Sequence changes in a minibinder against a PTS mannose transporter subunit IIAB

The surface covered by the binder combines a greasy patch with a polar, charged rim. On the target, the loop from F51 to Y57, together with I61, faced helix residues L110, L113, A114, S117, L120 and M121. R47, D88 and R118 supplied charge around them. The target was the PTS mannose transporter subunit IIAB from an Erysipelotrichaceae bacterium, part of a bacterial sugar-uptake system. All structures and binding effects described here were computed, not measured, and may be wrong.

Target sequence: MLITKESILLQCSITEKEQIIRSMAEHALQINRISEVEPFVQAVLHREAEFSTGVGYGIAIPHGKSHVVKEAFVLFCRVEHVDWTSLDGTDVDMIFMIGVPEVDSSNEHLKILALLSRKLMKDEFRQALRVAGSEDEVMDVLAKWEII

Starting binder sequence: DKFDFSEFDFDKLEAELAKAAHDGGSSEHKKRLRKALESLRKAYPDVRAELKRLIEASGGSGSEKERKKEKKVISQLRKIRFAISMAYQFLLV

A model of the two together, with the target as the first chain:
Amino acid sequence: MLITKESILLQCSITEKEQIIRSMAEHALQINRISEVEPFVQAVLHREAEFSTGVGYGIAIPHGKSHVVKEAFVLFCRVEHVDWTSLDGTDVDMIFMIGVPEVDSSNEHLKILALLSRKLMKDEFRQALRVAGSEDEVMDVLAKWEII
Amino acid sequence: DKFDFSEFDFDKLEAELAKAAHDGGSSEHKKRLRKALESLRKAYPDVRAELKRLIEASGGSGSEKERKKEKKVISQLRKIRFAISMAYQFLLV
């Protein structure tokens, strides 16, 4: 599945962008979504260096295509006001990390981005994710909005 | 030239993003999207200045009608910024 209950990280005290990316990649390893941390972190950082994934509304979508990704996945993490060098200069409080397999990536990356774009533009969806009090509540929001 | 906020169509941009995802990001489709986004990007810095100018021209009257109009413009500006940022993620695939 693209996202499961284990993919949801509601407690993160890290306040630095690259450390958050590494911490989320370590979690992806722990839940068996990637086989190695460093190649994935480097893929994400290389993509991030080309153009910030801070897309507005307090949202970042760090993403990478790598041979260490077994199947496309999304991790959701809430953080406290992190500088993501977003275009509009605003901080990020919600992060969707996306991993895509290098070999099997023809449309998956674009499909994930298109889905997230449609849903995250809606105030109601963003507010529901911000106020969710548990991983189960986040999963309920994702199901209601047809992400899962 | 000043950005005409009334000419921006969020529904059309969302449809182009969905089409790009469906078609697998064909070279011709990405080219059209890049051209449209560069046009919007060039116009975007002026939107904030124009909004500030409109607020000041209203004299800070604070009428409820004027405040609702300003809120609407600010909301659409945020949507444009988000849409531009998301669309650029497709171009870097």

The binder was a 93-residue helical protein. In the starting model, its third helix supplied most of the contacts. Binder F82 and M86 packed into the greasy patch, Q89 hydrogen-bonded through its side chain to the backbone of target S52, and R81 formed a salt bridge with target D88. Helix 1 added E14 against target R118 and A21 against target L110. This starting design was the first incumbent, and each mutant was compared with the incumbent of the moment.

1. The first mutant carried A20L/G25Y, at the end of binder helix 1 and in the loop after it. The pair was predicted to be tolerated, with no clear change, and the incumbent stayed. A20 and G25 had only grazed target L110, whereas L20 and Y25 both packed on it. Binder R48 also gained contacts with target L87. Larger side chains found more surface here, yet the extra contact brought no computed benefit.

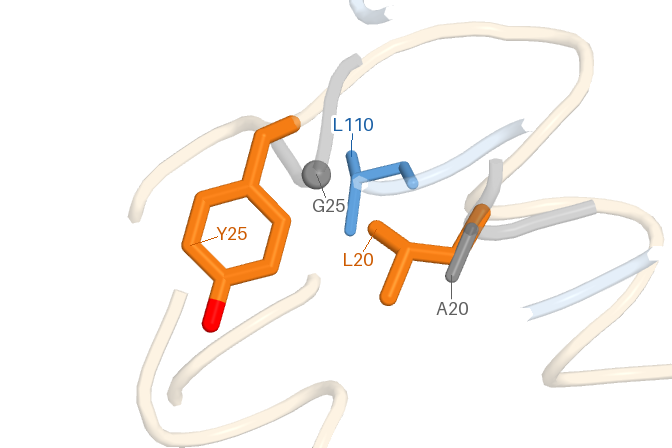
Close-up of A20L and G25Y, with the old side chains gray, the new ones orange and target residue L110 blue. Dashes in these pictures mark polar contacts in a single prediction; the discussion ignores those that don't recur across predictions.

2. The next mutant had a single replacement, D11E, on helix 1. Computed binding was essentially unchanged, and the incumbent was kept. Neither D11 nor E11 held a steady contact with the target. The replacement also preserved the negative charge, so a neutral result was unsurprising.

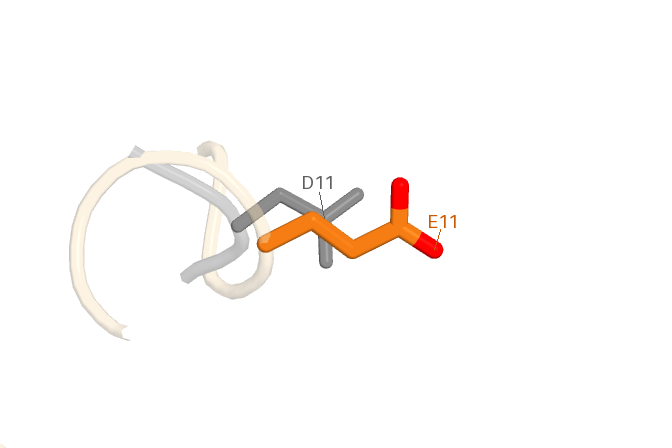
Close-up of D11E, where no target residue is close enough to be drawn.

3. A21I/R81K changed helix 1 and helix 3 together. The modelled interface deteriorated, and the mutant was set aside. In the incumbent, A21 packed on target L110, while R81 paired with target D88 and hydrogen-bonded to the backbone of G54 and V55. The mutant's placement was too uncertain for its contacts to be read. Lysine keeps the positive charge but has fewer hydrogen-bonding groups than arginine, a possible factor; the loss cannot be assigned to either replacement.

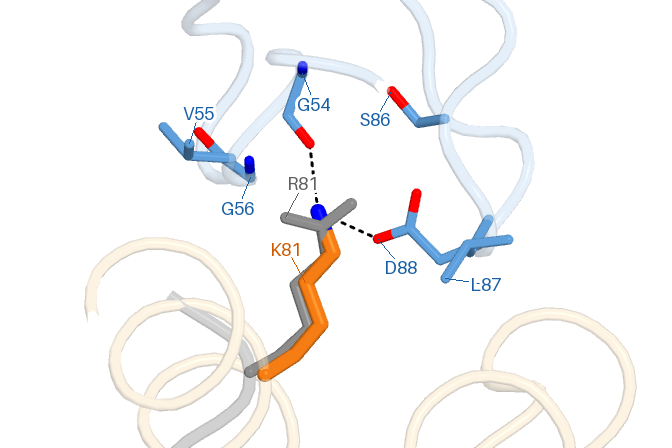
Close-up of R81K beside target residues G54, V55, G56, S86, L87 and D88.

4. A21L/R81M revisited the same two positions. This pair was predicted to be tolerated, leaving the incumbent in place. L21 packed on target A114 instead of L110. M81 gave up the salt bridge and hydrogen bonds of R81 but packed on target L87 and D88, and binder E14 lost its contact with target R118. Nonpolar contact may have offset the lost polar ones, though the two replacements were not separated.

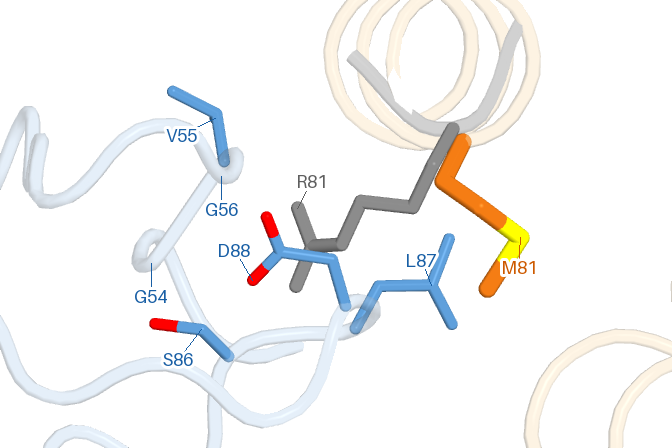
Close-up of R81M beside target residues G54, V55, G56, S86, L87 and D88.

5. R81Y tested the helix 3 position alone. Computed binding held level, and the incumbent did not change. Y81 lost the salt bridge to target D88, but its side chain hydrogen-bonded to the backbone of G54, L87 and D88 and packed on V55, G56, L87 and D88. Elsewhere, binder R48 gained contact with L87 while E14 lost R118. Tyrosine, both aromatic and polar, plausibly replaced one set of contacts with another.

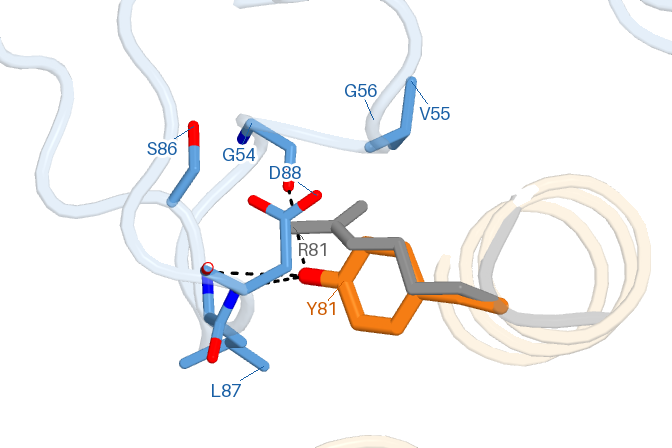
Close-up of R81Y beside target residues G54, V55, G56, S86, L87 and D88.

6. A18R/Q89R placed an arginine on helix 1 and another on helix 3. The combination was predicted to be strongly damaging, and it was not carried forward. A18 had only skimmed target A114 and R118, whereas Q89 had bonded to the backbone of S52 and packed on T53, V55, I61 and L113. No dependable pose was obtained for the mutant. Like charges near target R118 and R47 may have contributed, but the replacements were not tested apart.

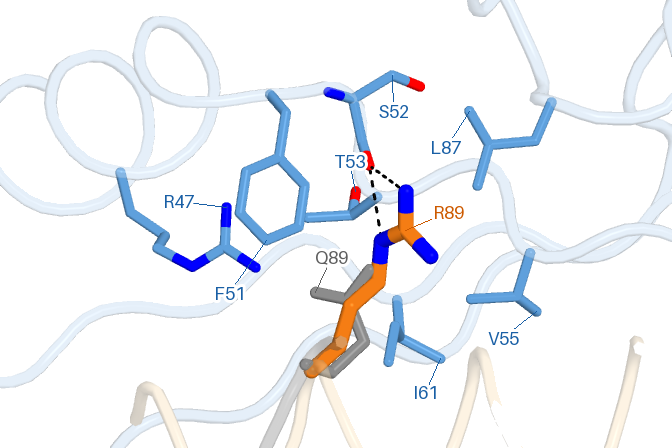
Close-up of Q89R beside target residues R47, F51, S52, T53, V55, I61 and L87.

7. F82M/M86N altered two neighbouring contact positions on helix 3. The modelled interface deteriorated sharply, so the incumbent remained. F82 had packed on target V55, Y57, S117, L120 and M121, and M86 on V55, I61, L113 and S117. The mutant could not be placed with confidence. Losing an aromatic ring and putting a polar asparagine against a greasy surface would both be expected to hurt; their shares are unknown.

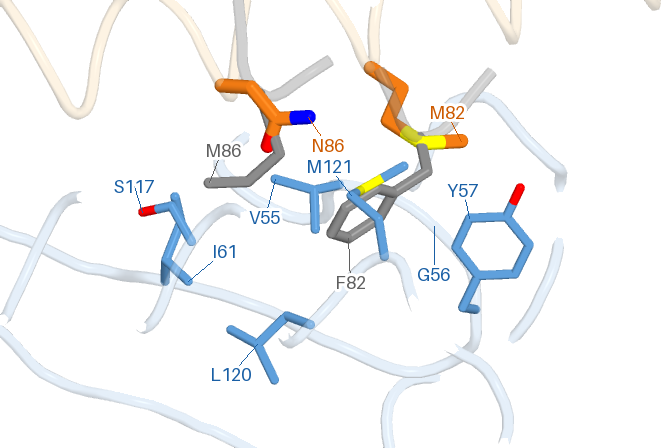
Close-up of F82M and M86N beside target residues V55, G56, Y57, I61, S117, L120 and M121.

8. S6P/E14H changed the loop before helix 1 and a position on that helix. The pair was predicted to be advantageous, and this mutant became the incumbent. Position 6 had no steady target contact before or after. E14 had packed on target R118; H14 kept that contact, added packing on S117 and M121, and hydrogen-bonded to both the side chain and the backbone of S117. Binder M86 also reached L116. The new contacts point towards histidine, although proline's contribution was not isolated.

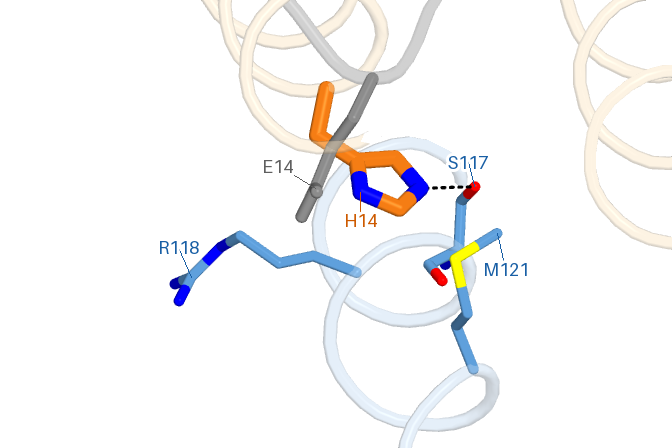
Close-up of E14H beside target residues S117, R118 and M121.

9. L17V/A18P then changed adjacent positions on helix 1. Computed binding went down, and the incumbent from the previous trial was retained. L17 had brushed target A114 and S117, and V17 held neither steadily; P18 still grazed A114. H14 lost its bond to the backbone of S117, A21 its contact with K111 and M86 its contact with L116, while F90 gained L113 and A114. Proline tends to disrupt helices, a likely contributor, but L17V was not ruled out.

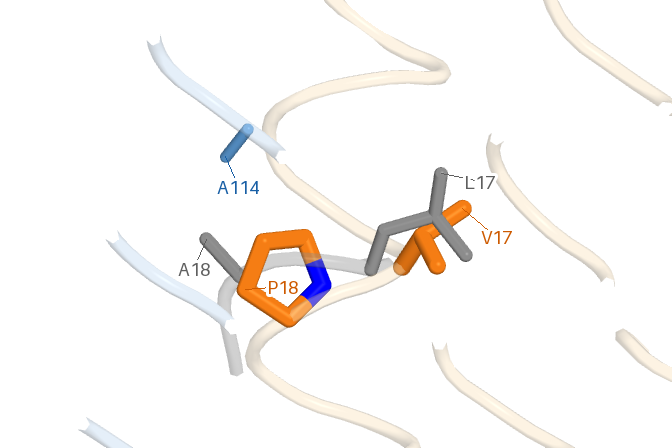
Close-up of L17V and A18P beside target residue A114, with the old binder laid onto the new pose.

10. R48V/A83S joined a replacement on helix 2 to one on helix 3. The pair was predicted to be tolerated, and the incumbent stood. R48 had hydrogen-bonded to the backbone of target L87 and packed on D88; V48 kept only the packing. S83, like A83, lightly touched M121. H14 lost its backbone bond to S117 and its packing on R118, and M86 lost L116. These losses apparently cost little in the prediction, for reasons the contacts do not show.

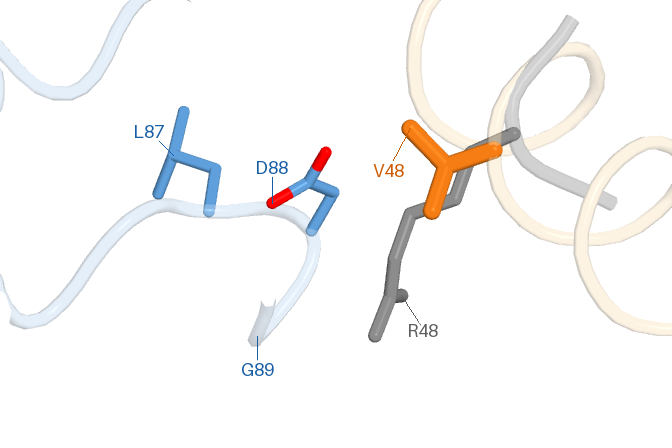
Close-up of R48V beside target residues L87, D88 and G89.

11. S85V was a single replacement on helix 3. It was predicted to be severely damaging, and the incumbent was kept. V85 still packed on target V55 and even added L87. Binder K79 gained M121, and F90 gained L113 and A114. H14 lost its bond to the backbone of S117 and M86 lost L116, but the preceding mutant had tolerated the same losses. The contacts therefore do not explain the result.

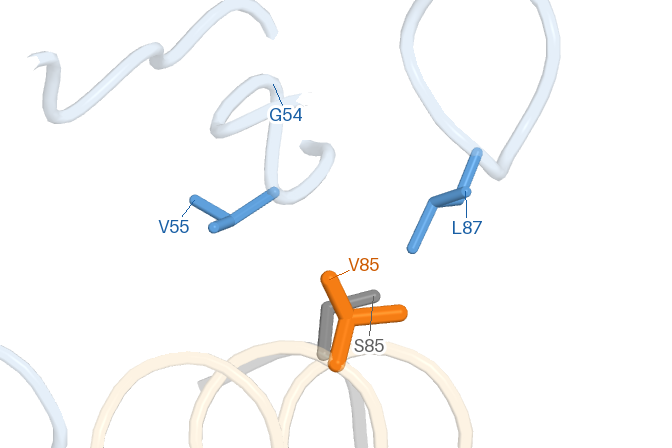
Close-up of S85V beside target residues G54, V55 and L87.

12. A21L/A83N paired helix 1 with helix 3. The modelled interface deteriorated, and the mutant was not adopted. A21 had packed on target L110 and K111; L21 kept only L110. N83 touched M121 as lightly as A83 had. Binder F10 lost M121, and H14 lost its packing on S117 and its bond to that residue's backbone, despite new F90 contacts with L113 and A114. Greater bulk at 21 may have shifted helix 1, but N83 could also have contributed.

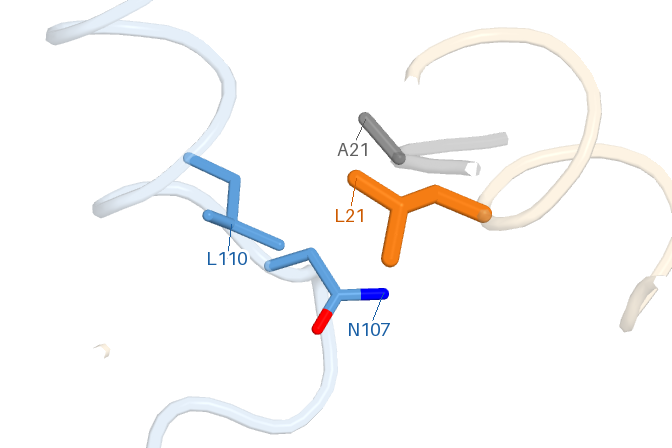
Close-up of A21L beside target residues N107 and L110, with the old binder laid onto the new pose.

13. Q89Y tested the helix 3 glutamine alone. Computed binding fell steeply, and the incumbent was unchanged. Q89 had hydrogen-bonded to target R47 and to the backbone of S52 while packing on T53, V55 and I61. With tyrosine, no trustworthy pose emerged. The larger aromatic side chain probably did not suit a site where glutamine combined polar bonds with close packing.

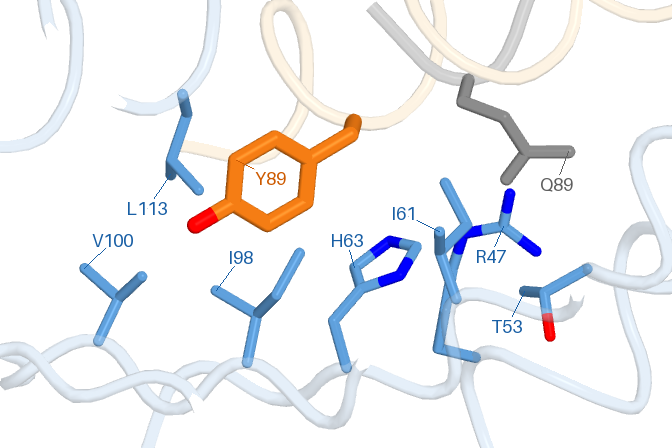
Close-up of Q89Y beside target residues R47, T53, I61, H63, I98, V100 and L113.

14. Y88I was a lone replacement near the end of helix 3. It was predicted to be advantageous, and the mutant took over as incumbent. Y88 had only grazed target F51, whereas I88 packed on it. A compact, nonpolar side chain probably suited this greasy neighbour better than tyrosine with its polar hydroxyl. Because nothing else changed, the predicted gain belongs to this replacement.

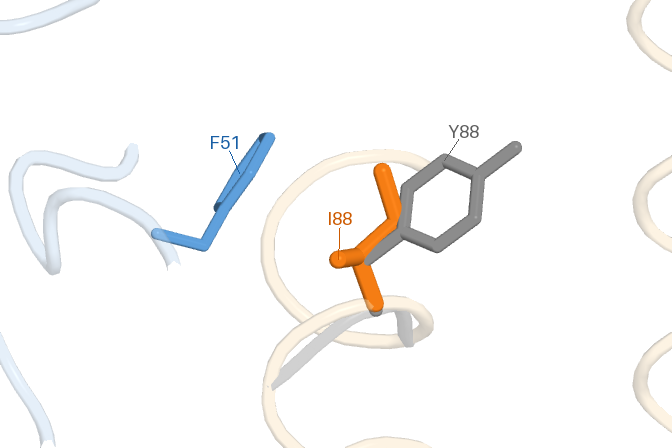
Close-up of Y88I beside target residue F51.

15. G25I/K79V combined the loop after helix 1 with a position on helix 3. The pair was predicted to be highly damaging, and the incumbent was retained. I25 packed on target L110, which G25 had merely touched. K79 had made a backbone hydrogen bond to Y57 and packed on M121; V79 only brushed both. R48 lost its packing on D88, and R81 its salt bridge with D88, while F90 gained L113. Weaker contacts around position 79 may have outweighed the gain at 25, but the effects were not separated.

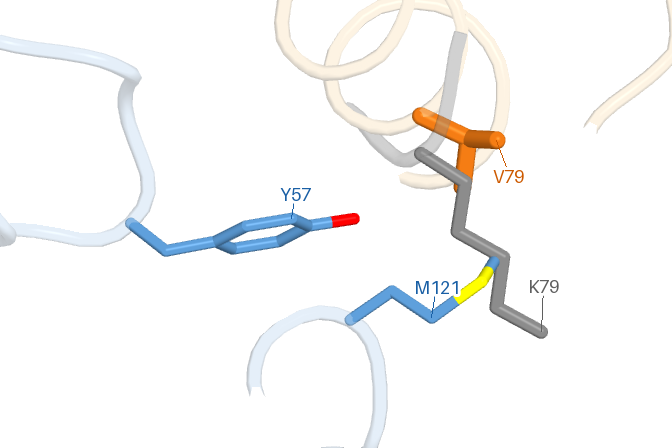
Close-up of K79V beside target residues Y57 and M121.

16. A18E/R78N changed one position on helix 1 and one on helix 3. Computed binding went up, and this mutant became the incumbent. A18 had only skimmed target A114, whereas E18 formed a salt bridge with R118. Binder D11 also gained a salt bridge with R118, while R48 lost its packing on D88. N78 packed on Y57, as R78 had. Opposite charges offer a plausible reason for the gain, though R78N may have contributed.

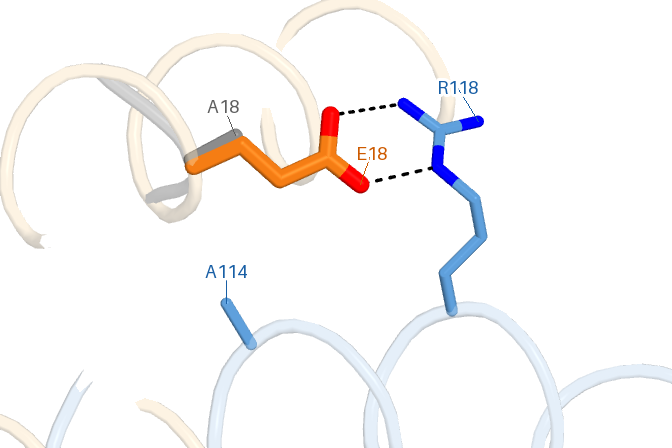
Close-up of A18E beside target residues A114 and R118.

The best design overall was this last incumbent, carrying S6P/E14H/A18E/R78N/Y88I. Its predicted improvement over the starting design was large.

Final binder sequence: DKFDFPEFDFDKLHAELEKAAHDGGSSEHKKRLRKALESLRKAYPDVRAELKRLIEASGGSGSEKERKKEKKVISQLNKIRFAISMAIQFLLV

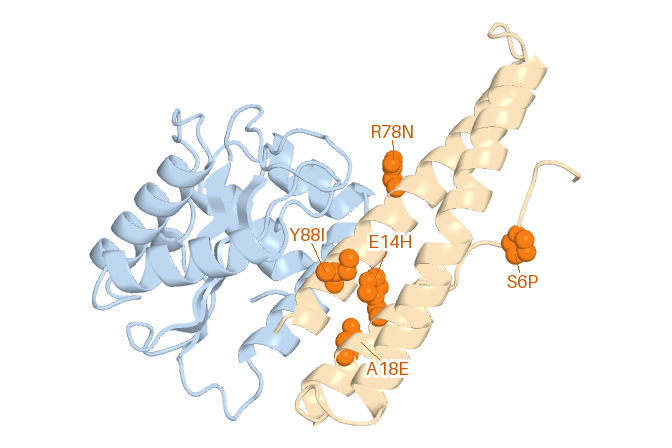
The whole final complex, with the target pale blue, the binder pale orange and the side chains that differ from the start shown as orange spheres.

What this target wants from a binder

The predictions favor a helix 3 that fills the greasy patch while respecting its polar edge. F82 and M86 supplied nonpolar bulk against target V55, Y57, I61, L113 and L120, and changing both together was strongly unfavorable. Q89 is best kept: arginine failed there in a pair, and tyrosine failed alone. S85 should stay small, since valine alone was costly for unclear reasons. At position 88, compact, nonpolar isoleucine suited target F51 better than tyrosine.

Position 81, near target D88, was more forgiving. Tyrosine was tolerated alone and methionine in a pair, so arginine's charge was not essential; the lysine result remains confounded.

On helix 1, the predictions favor acidic side chains near target R118, as with E18 and D11, and histidine at 14 beside S117, although both gains came from paired replacements. Arginine or proline at 18 is best avoided, with the same caution. Small A21 is the safer choice, since larger side chains there gave neutral or worse results, always in pairs. K79 also merits keeping, though its loss was tested only alongside G25I. Finally, added contact alone is a poor guide: L20 and Y25 gained packing without any predicted benefit.